Engineer: The site is an exposed strand edge, with backbone groups to pair, greasy side chains to cover and charges nearby. How does a 65-residue minibinder satisfy all that on this peptidase S24/S26A/S26B/S26C domain-containing protein from Spirochaetota?

Target: MEKETGFPSPAQGYEAKGIDLNELLIKNPAAMYFMEMASREMLMKGVFPESLLLVDRSRPPRPGALVVIRHCGEFLCREMRLRDRSVVFTNGEDEIVPEPDTEVFGTVSAVIRRL

Starting binder: SREEARRRLLEILAESIEEVKREMRRRKREAEERGEDEAGGGFSEMPYREFMRLLPEFVRRYANQ

Here is the predicted structure of the unmutated complex.
Amino acid sequence: MEKETGFPSPAQGYEAKGIDLNELLIKNPAAMYFMEMASREMLMKGVFPESLLLVDRSRPPRPGALVVIRHCGEFLCREMRLRDRSVVFTNGEDEIVPEPDTEVFGTVSAVIRRL
Amino acid sequence: SREEARRRLLEILAESIEEVKREMRRRKREAEERGEDEAGGGFSEMPYREFMRLLPEFVRRYANQ
């Protein structure tokens, strides 16, 4: 059962997902970033434009996680999946096959958006 | 009233967060203008500690209005 961390309810104009109470204490703040996504590419995964992402660079990505990657010189938000023992990054419509310089910047630990 | 006070507090927090987001966009725009933005893309970013340093400043400004 997931627990909300005390952020305002959706009826109050903000919503936060993915926060585990045990992770409310930021253990490595130097590895944490707030990132704002302007793109509509993640709508199929419920991540809306102008959402604020809490990104943890110290947290290893796992299949099914939302990640921020650096691919062809750009940051992108994607879901990490395994395909035949290889990694792909998807937005629900397309899949990105990583290139040698593709980097996982960090794991998204929370998505915060104004409603 | 309690409900009015709660609504006001949430408004202050919401506006303060939006101000920090505008600051994130401003800093990205300035970096782009100097040719220093190597990341590109549709993202603005800010280290967690800097975000949390700025947020109380905006909260104080809005709370005093």

Analyst: It has two helices, with a loop and a short strand between them, and that strand pairs with the target's. Every structure and outcome here is a model's prediction, untested by experiment.

Engineer: In the opening round, should I prioritize F43V with P47K? Binder loop residue F43 nestles among target M35, M37, L53 and F75 to C77, and strand residue P47 rests on target Y33.

Analyst: No, predicted binding falls sharply, with no reliable pose. Valine may underfill the hydrophobic patch, and lysine gives up proline's rigidity, but the effects can't be separated.

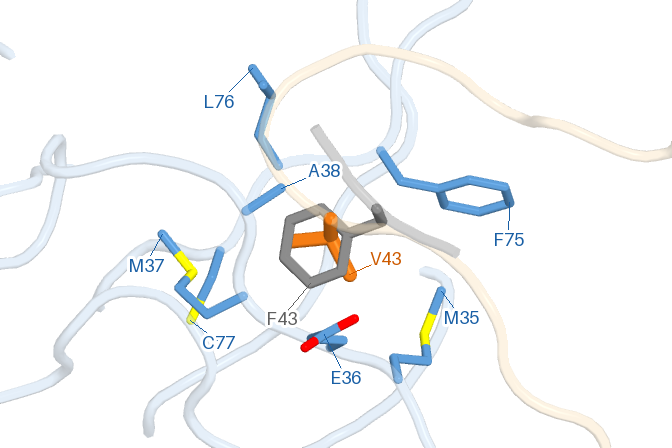
F43V beside target M35, M37 and F75, with the old side chain gray, the new one orange and target residues blue. Each close-up shows one of several predicted models, with close polar atoms joined by dashes; the discussion ignores those that don't recur across predictions.

Engineer: Tell me whether E18D, P47K and M52A affect binding. In the binder's first helix, E18 hydrogen-bonds to target Y14 and lies against target R114. P47 meets target Y33, while second-helix M52 grazes target F34.

Analyst: They seem to: modelled binding is far weaker, and placement is uncertain. P47K recurs, making it a suspect, though it has company both times.

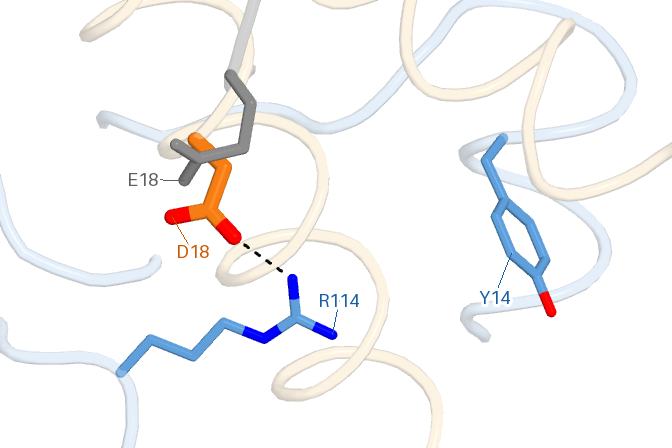
E18D with target Y14 and R114.

Engineer: What would you expect from K21R, E45F and F51M? Binder K21 salt-bridges target E36, touches target L52 and hydrogen-bonds to target E50's backbone. E45 lies over target M35, and F51 against target F34 and L52.

Analyst: Expect much weaker binding, likely. No trustworthy pose emerges to explain it. Arginine keeps the charge but changes the geometry, and methionine lacks a flat aromatic face; any of the edits could be responsible.

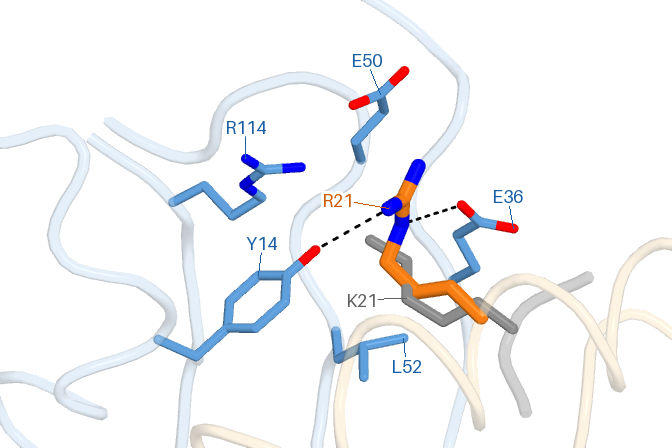
K21R with target E36, E50 and L52.

Engineer: Are G41P and F43M likely to strengthen binding? In the binder's loop, G41 skims target E74, and F43 fills the patch around target M35 and F75.

Analyst: Yes, likely: predicted binding improves, and this becomes the incumbent. P41 settles against target E74, while M43 reaches target M35, M37, V68, F75 and C77. Proline may steady the loop, and flexible methionine may mold to the patch, so neither gets sole credit.

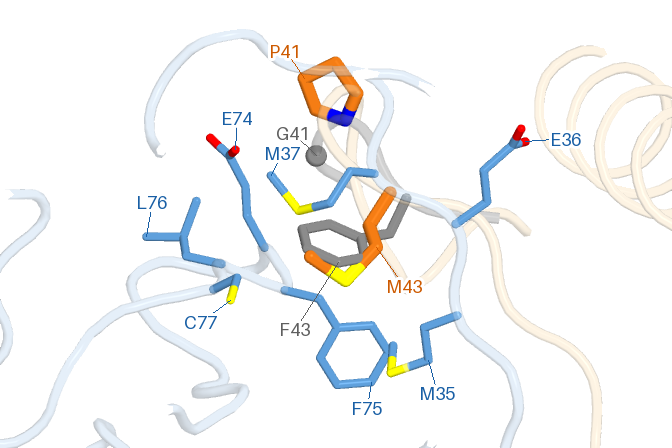
F43M and G41P with target M35, M37, E74, F75 and C77.

Engineer: Should I prioritize E15D, R22A and E45M on top of that? Binder E15 salt-bridges target R114, R22 has no lasting contact, and E45 lies over target M35.

Analyst: Yes, predicted binding rises, and all three join the incumbent. D15 keeps the bridge, A22 stays clear, and M45 spreads across target Y33, M35 and F105. Replacing a charge on that greasy surface plausibly helps, though the edit isn't isolated. Binder E38 loses a backbone hydrogen bond to target R70.

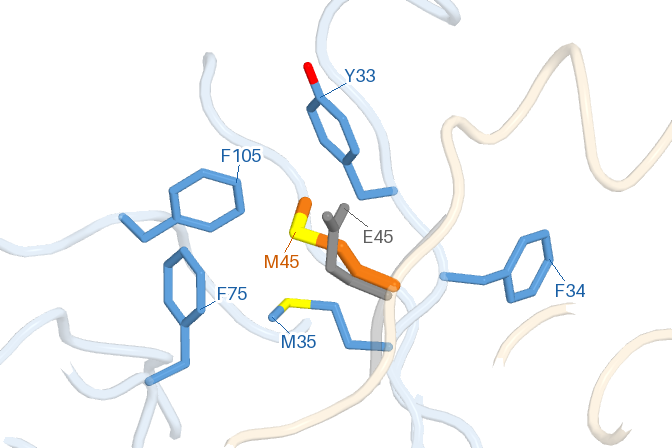
E45M with target Y33, M35 and F105.

Engineer: Tell me whether D15W, A39L and S44N matter. Binder D15 pairs with target R114. In the loop, A39 brushes target E74 and S44 bonds backbone to backbone with target E36.

Analyst: They seem to: computed binding weakens greatly. L39 reaches target F75 and N44 keeps the backbone bond, but W15 finds no partner. The binder shifts, and its K21 loses the bridge to target E36. New contacts elsewhere apparently don't repay the lost charge pairs.

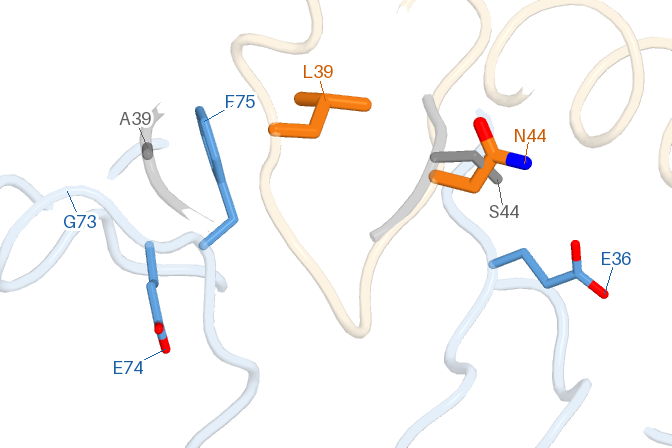
S44N and A39L with target E36, E74 and F75.

Engineer: What would you expect from E33A and A39T? Binder E33, in the first helix, has no regular partner, and A39 just reaches target E74.

Analyst: Expect roughly unchanged binding, so the incumbent stays. A33 remains out of contact, T39 leans on target F75, and binder Y48 picks up target L54. An extra contact need not bring a predicted gain.

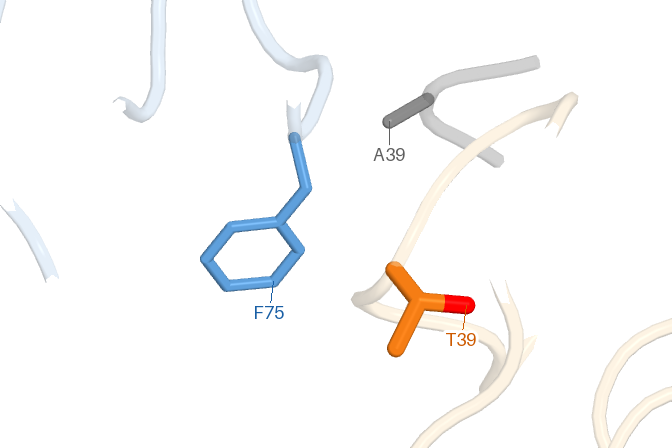
A39T with target F75, the old binder overlaid on the new pose.

Engineer: Are E18G and P47I likely to strengthen binding? Binder E18 now lies against target R114, close to the like charge of target E50. P47 rests on target Y33.

Analyst: No, they probably weaken it greatly in the model. I47 still meets target Y33, but G18 touches nothing steadily. Binder M24 loses target F34, and M43 loses target L76 and C77. Glycine may loosen the helix, and losing proline may relax the strand's end.

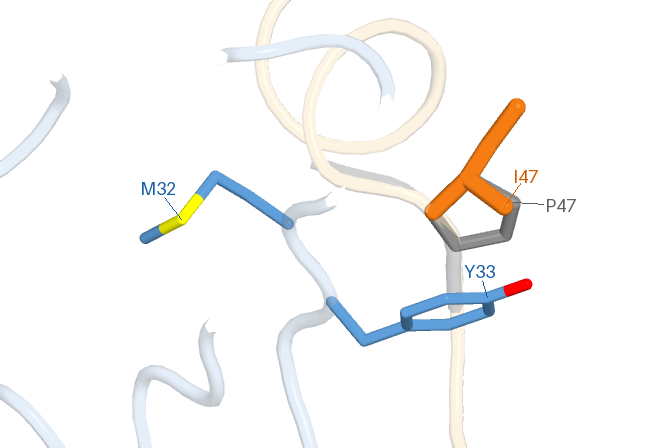
P47I with target M32 and Y33.

Engineer: Should I prioritize S44A, M45I and Y62R? Binder S44 pairs with target E36's backbone, M45 covers target Y33, M35 and F105, and second-helix Y62 has no steady contact.

Analyst: No particular reason; predicted binding is about level, and the incumbent stands. A44 and I45 keep those contacts, and R62 adds none. A backbone bond doesn't need serine's hydroxyl, and isoleucine seems an adequate hydrophobic substitute.

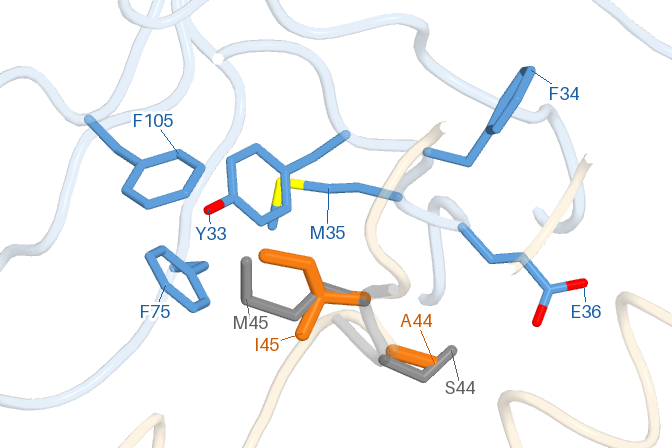
M45I and S44A with target Y33, M35, E36 and F105.

Engineer: Tell me whether E11Q, A14G and I17T affect binding. Along the binder's first helix, E11 has no fixed partner, A14 grazes target R114, and I17 skims target Y14 and L52.

Analyst: They seem to: predicted binding weakens. G14 makes a backbone hydrogen bond to target Y14, while Q11 and T17 make only glancing contacts. That doesn't explain the drop, though glycine and threonine favor helices less than the residues they replace.

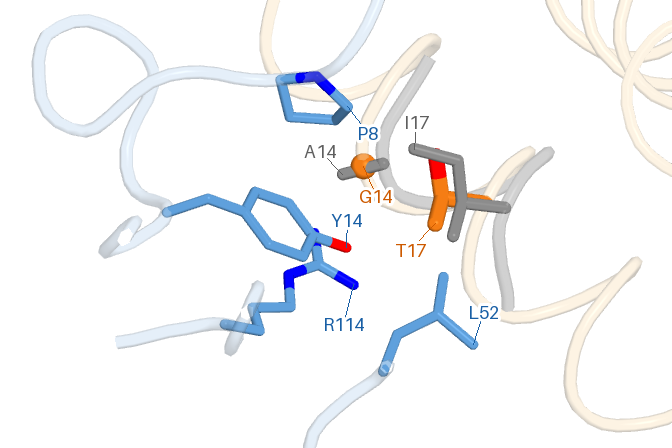
A14G and I17T with target P8, Y14, L52 and R114.

Engineer: What would you expect from P41H, M45V and M46Y? Binder P41 now only brushes target E74, M45 covers target Y33, M35 and F105, and M46 pairs with target F34's backbone.

Analyst: Expect much weaker binding, likely. H41 bonds to target F75's backbone, and Y46 keeps its pairing while adding contacts with target F34, L52 and E36. But V45 trades target F105 for F75, binder K21 loses its bond to target E50, and binder E18 leaves target R114. Perhaps the bulky tyrosine displaces the first helix.

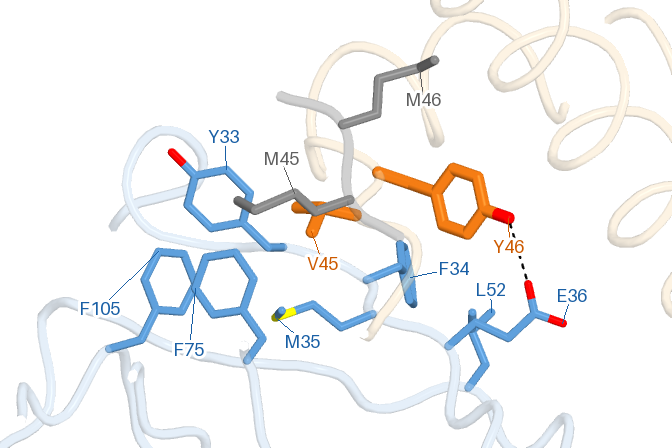
M45V and M46Y with target Y33, F34, M35, E36, L52 and F105.

Engineer: Are I17V and Y48R likely to strengthen binding? Binder I17 skims target Y14 and L52. Y48, starting the second helix, lies against target P29, M32 and F34 and bonds to that methionine's backbone.

Analyst: No, predicted binding is far weaker. R48 retains target M32 and F34 but loses P29 and the backbone bond, while V17 only grazes target I112. The pose moves, breaking binder K21's salt bridge and trimming M43's contacts. A charged group probably suits this nonpolar spot poorly.

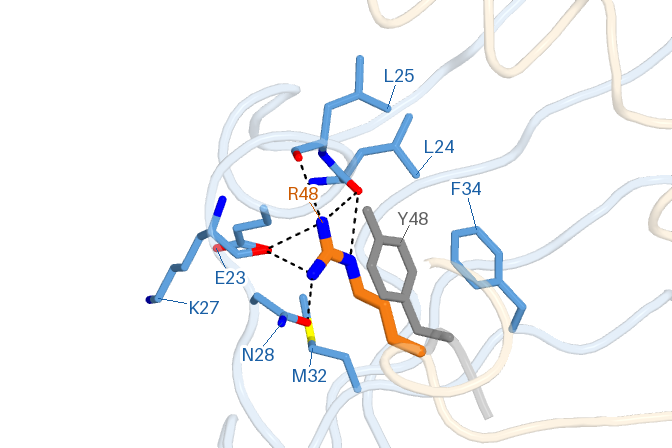
Y48R with target M32, F34 and neighboring residues.

Engineer: Should I prioritize D15S and E18D? Binder D15 salt-bridges target R114, and E18 lies against that same arginine, near target E50.

Analyst: No, predicted binding falls. S15 loses contact, while D18 takes over the bridge and hydrogen-bonds to target Y14. The new pairing apparently doesn't replace the one from binder position 15, though aspartate at 18 could carry its own cost.

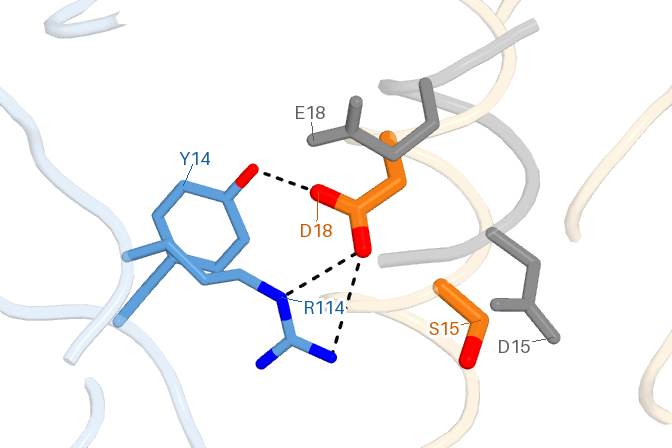
E18D and D15S with target Y14 and R114.

Engineer: Tell me whether E18N and P47F affect binding. Binder E18 sits by target R114 and E50, and P47 on target Y33.

Analyst: They seem to: modelled binding drops steeply. N18 hardly reaches target R114, and F47 still meets target Y33. As with isoleucine, keeping that contact isn't enough, so proline's backbone constraint may be what counts. Both rounds also alter binder E18, however.

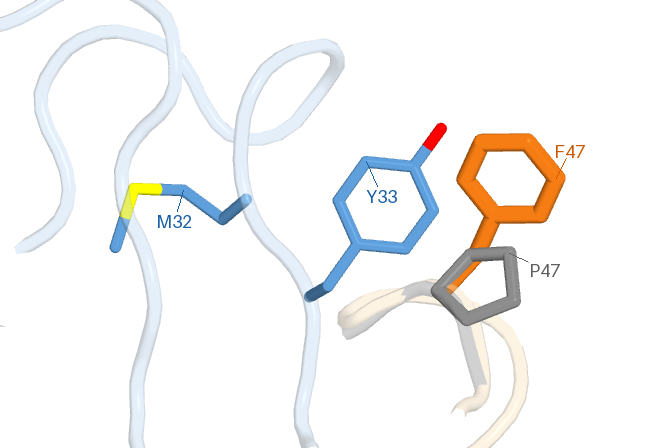
P47F with target M32 and Y33.

Engineer: What would you expect from M24F and Y48F? Binder M24, in the first helix, tucks against target F34, M35 and L52, and Y48 against target P29, M32 and F34.

Analyst: Expect far weaker binding, likely, with no dependable pose. A rigid ring may not fit where methionine bends, or tyrosine's hydroxyl may matter; the pair can't tell us which.

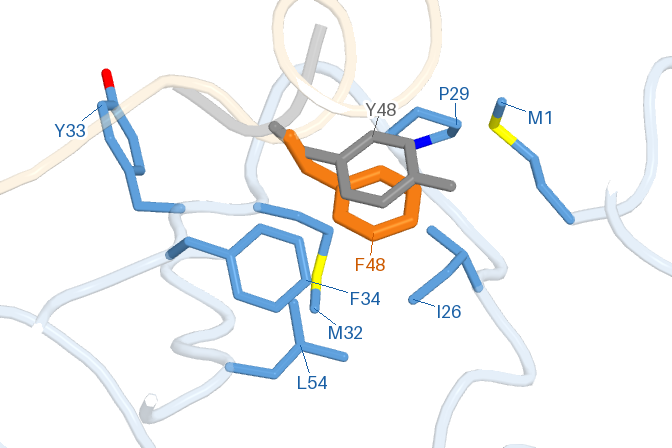
Y48F with target P29, M32 and F34.

Engineer: Are M24V, P47L and R49Y likely to strengthen binding? Binder M24 touches target F34, M35 and L52, P47 meets target Y33, and second-helix R49 leans on target A30.

Analyst: No, the prediction is much weaker binding and no settled placement. Both a branched and an aromatic replacement for binder M24 now accompany large losses, hinting at a shape requirement, but proline is removed here too.

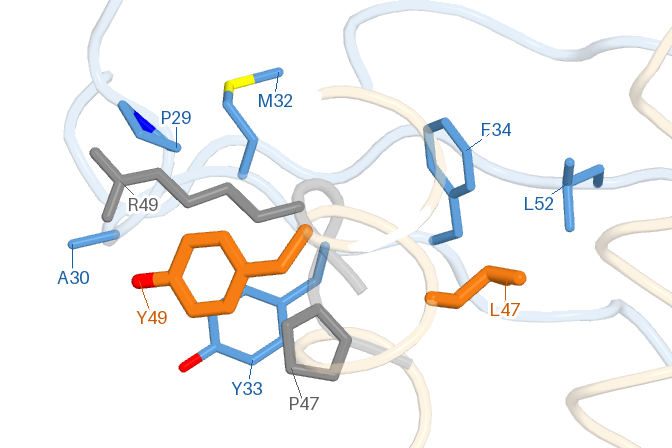
R49Y and P47L with target P29, A30 and Y33.

Engineer: Should I prioritize E18Q and G42A? Binder E18 lies between target R114 and E50, and loop residue G42 currently has no stable contact.

Analyst: No particular reason; predicted binding hardly moves, and neither is kept. Q18 only brushes target R114, A42 bonds to the backbone of target A38 and S39, and binder E38 regains target R70. Unless the edits offset each other, binder position 18 doesn't need its charge, which adds suspicion to the P47 edits earlier paired with it.

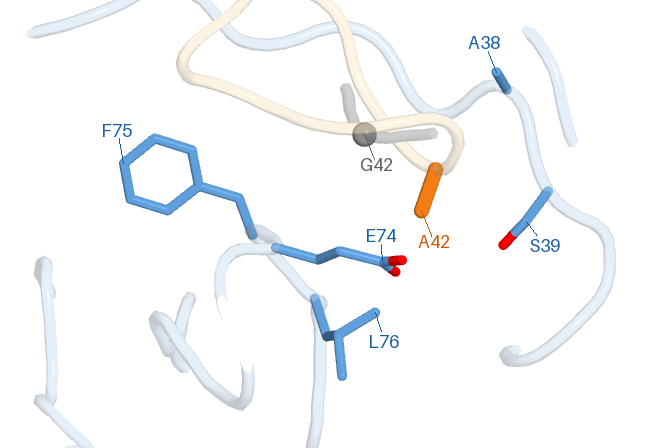
G42A with target A38 and S39.

Engineer: Tell me whether M46F, P47V and F51Y affect binding. Binder M46 pairs with target F34's backbone, P47 rests on target Y33, and F51 lies against target F34 and L52.

Analyst: They seem to: predicted binding weakens drastically, without a credible pose to inspect. A ring at 46 might crowd the interface, a hydroxyl at 51 might be buried unpaired, and proline is again missing.

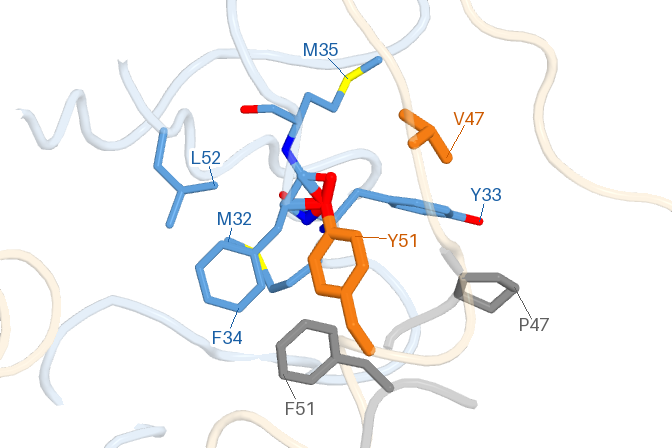
F51Y and P47V with target Y33, F34 and L52.

Engineer: Which design comes out best, then?

Analyst: The incumbent from round five, carrying E15D, R22A, G41P, F43M and E45M. It has a confidently modelled interface and is predicted to bind better than the start.

Final binder: SREEARRRLLEILADSIEEVKAEMRRRKREAEERGEDEAGPGMSMMPYREFMRLLPEFVRRYANQ

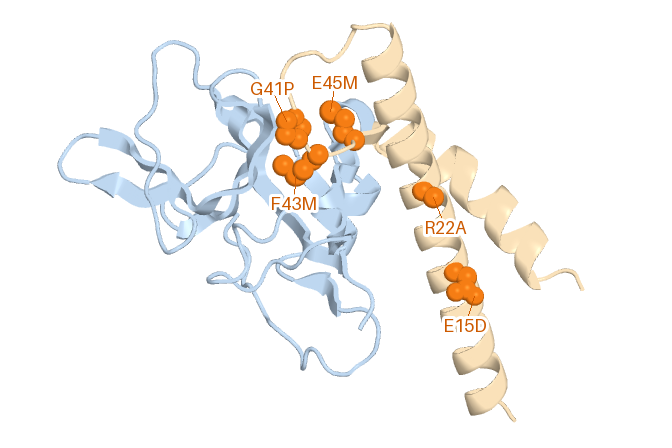
The final complex, with the target pale blue, the binder pale orange and the changed side chains as orange spheres.

Engineer: What does this target want from a binder?

Analyst: The predictions favor backbone pairing from binder positions 44, 46 and 48 to target E36, F34 and M32, surrounded by hydrophobic cover. That means methionine at binder 43, alongside proline at 41, and methionine or isoleucine at 45 over target Y33, M35 and F105. They favor keeping binder M24, Y48 and F51 around target F34, and P47 against target Y33. At the rim, they favor an acid at binder 15 for target R114, and binder K21 and R25 for target E36.

The predictions disfavor designs that replace P47, put rings at binder 46, add glycine to the first helix or place a charge at 48. Every round combines edits, so each individual preference remains an inference.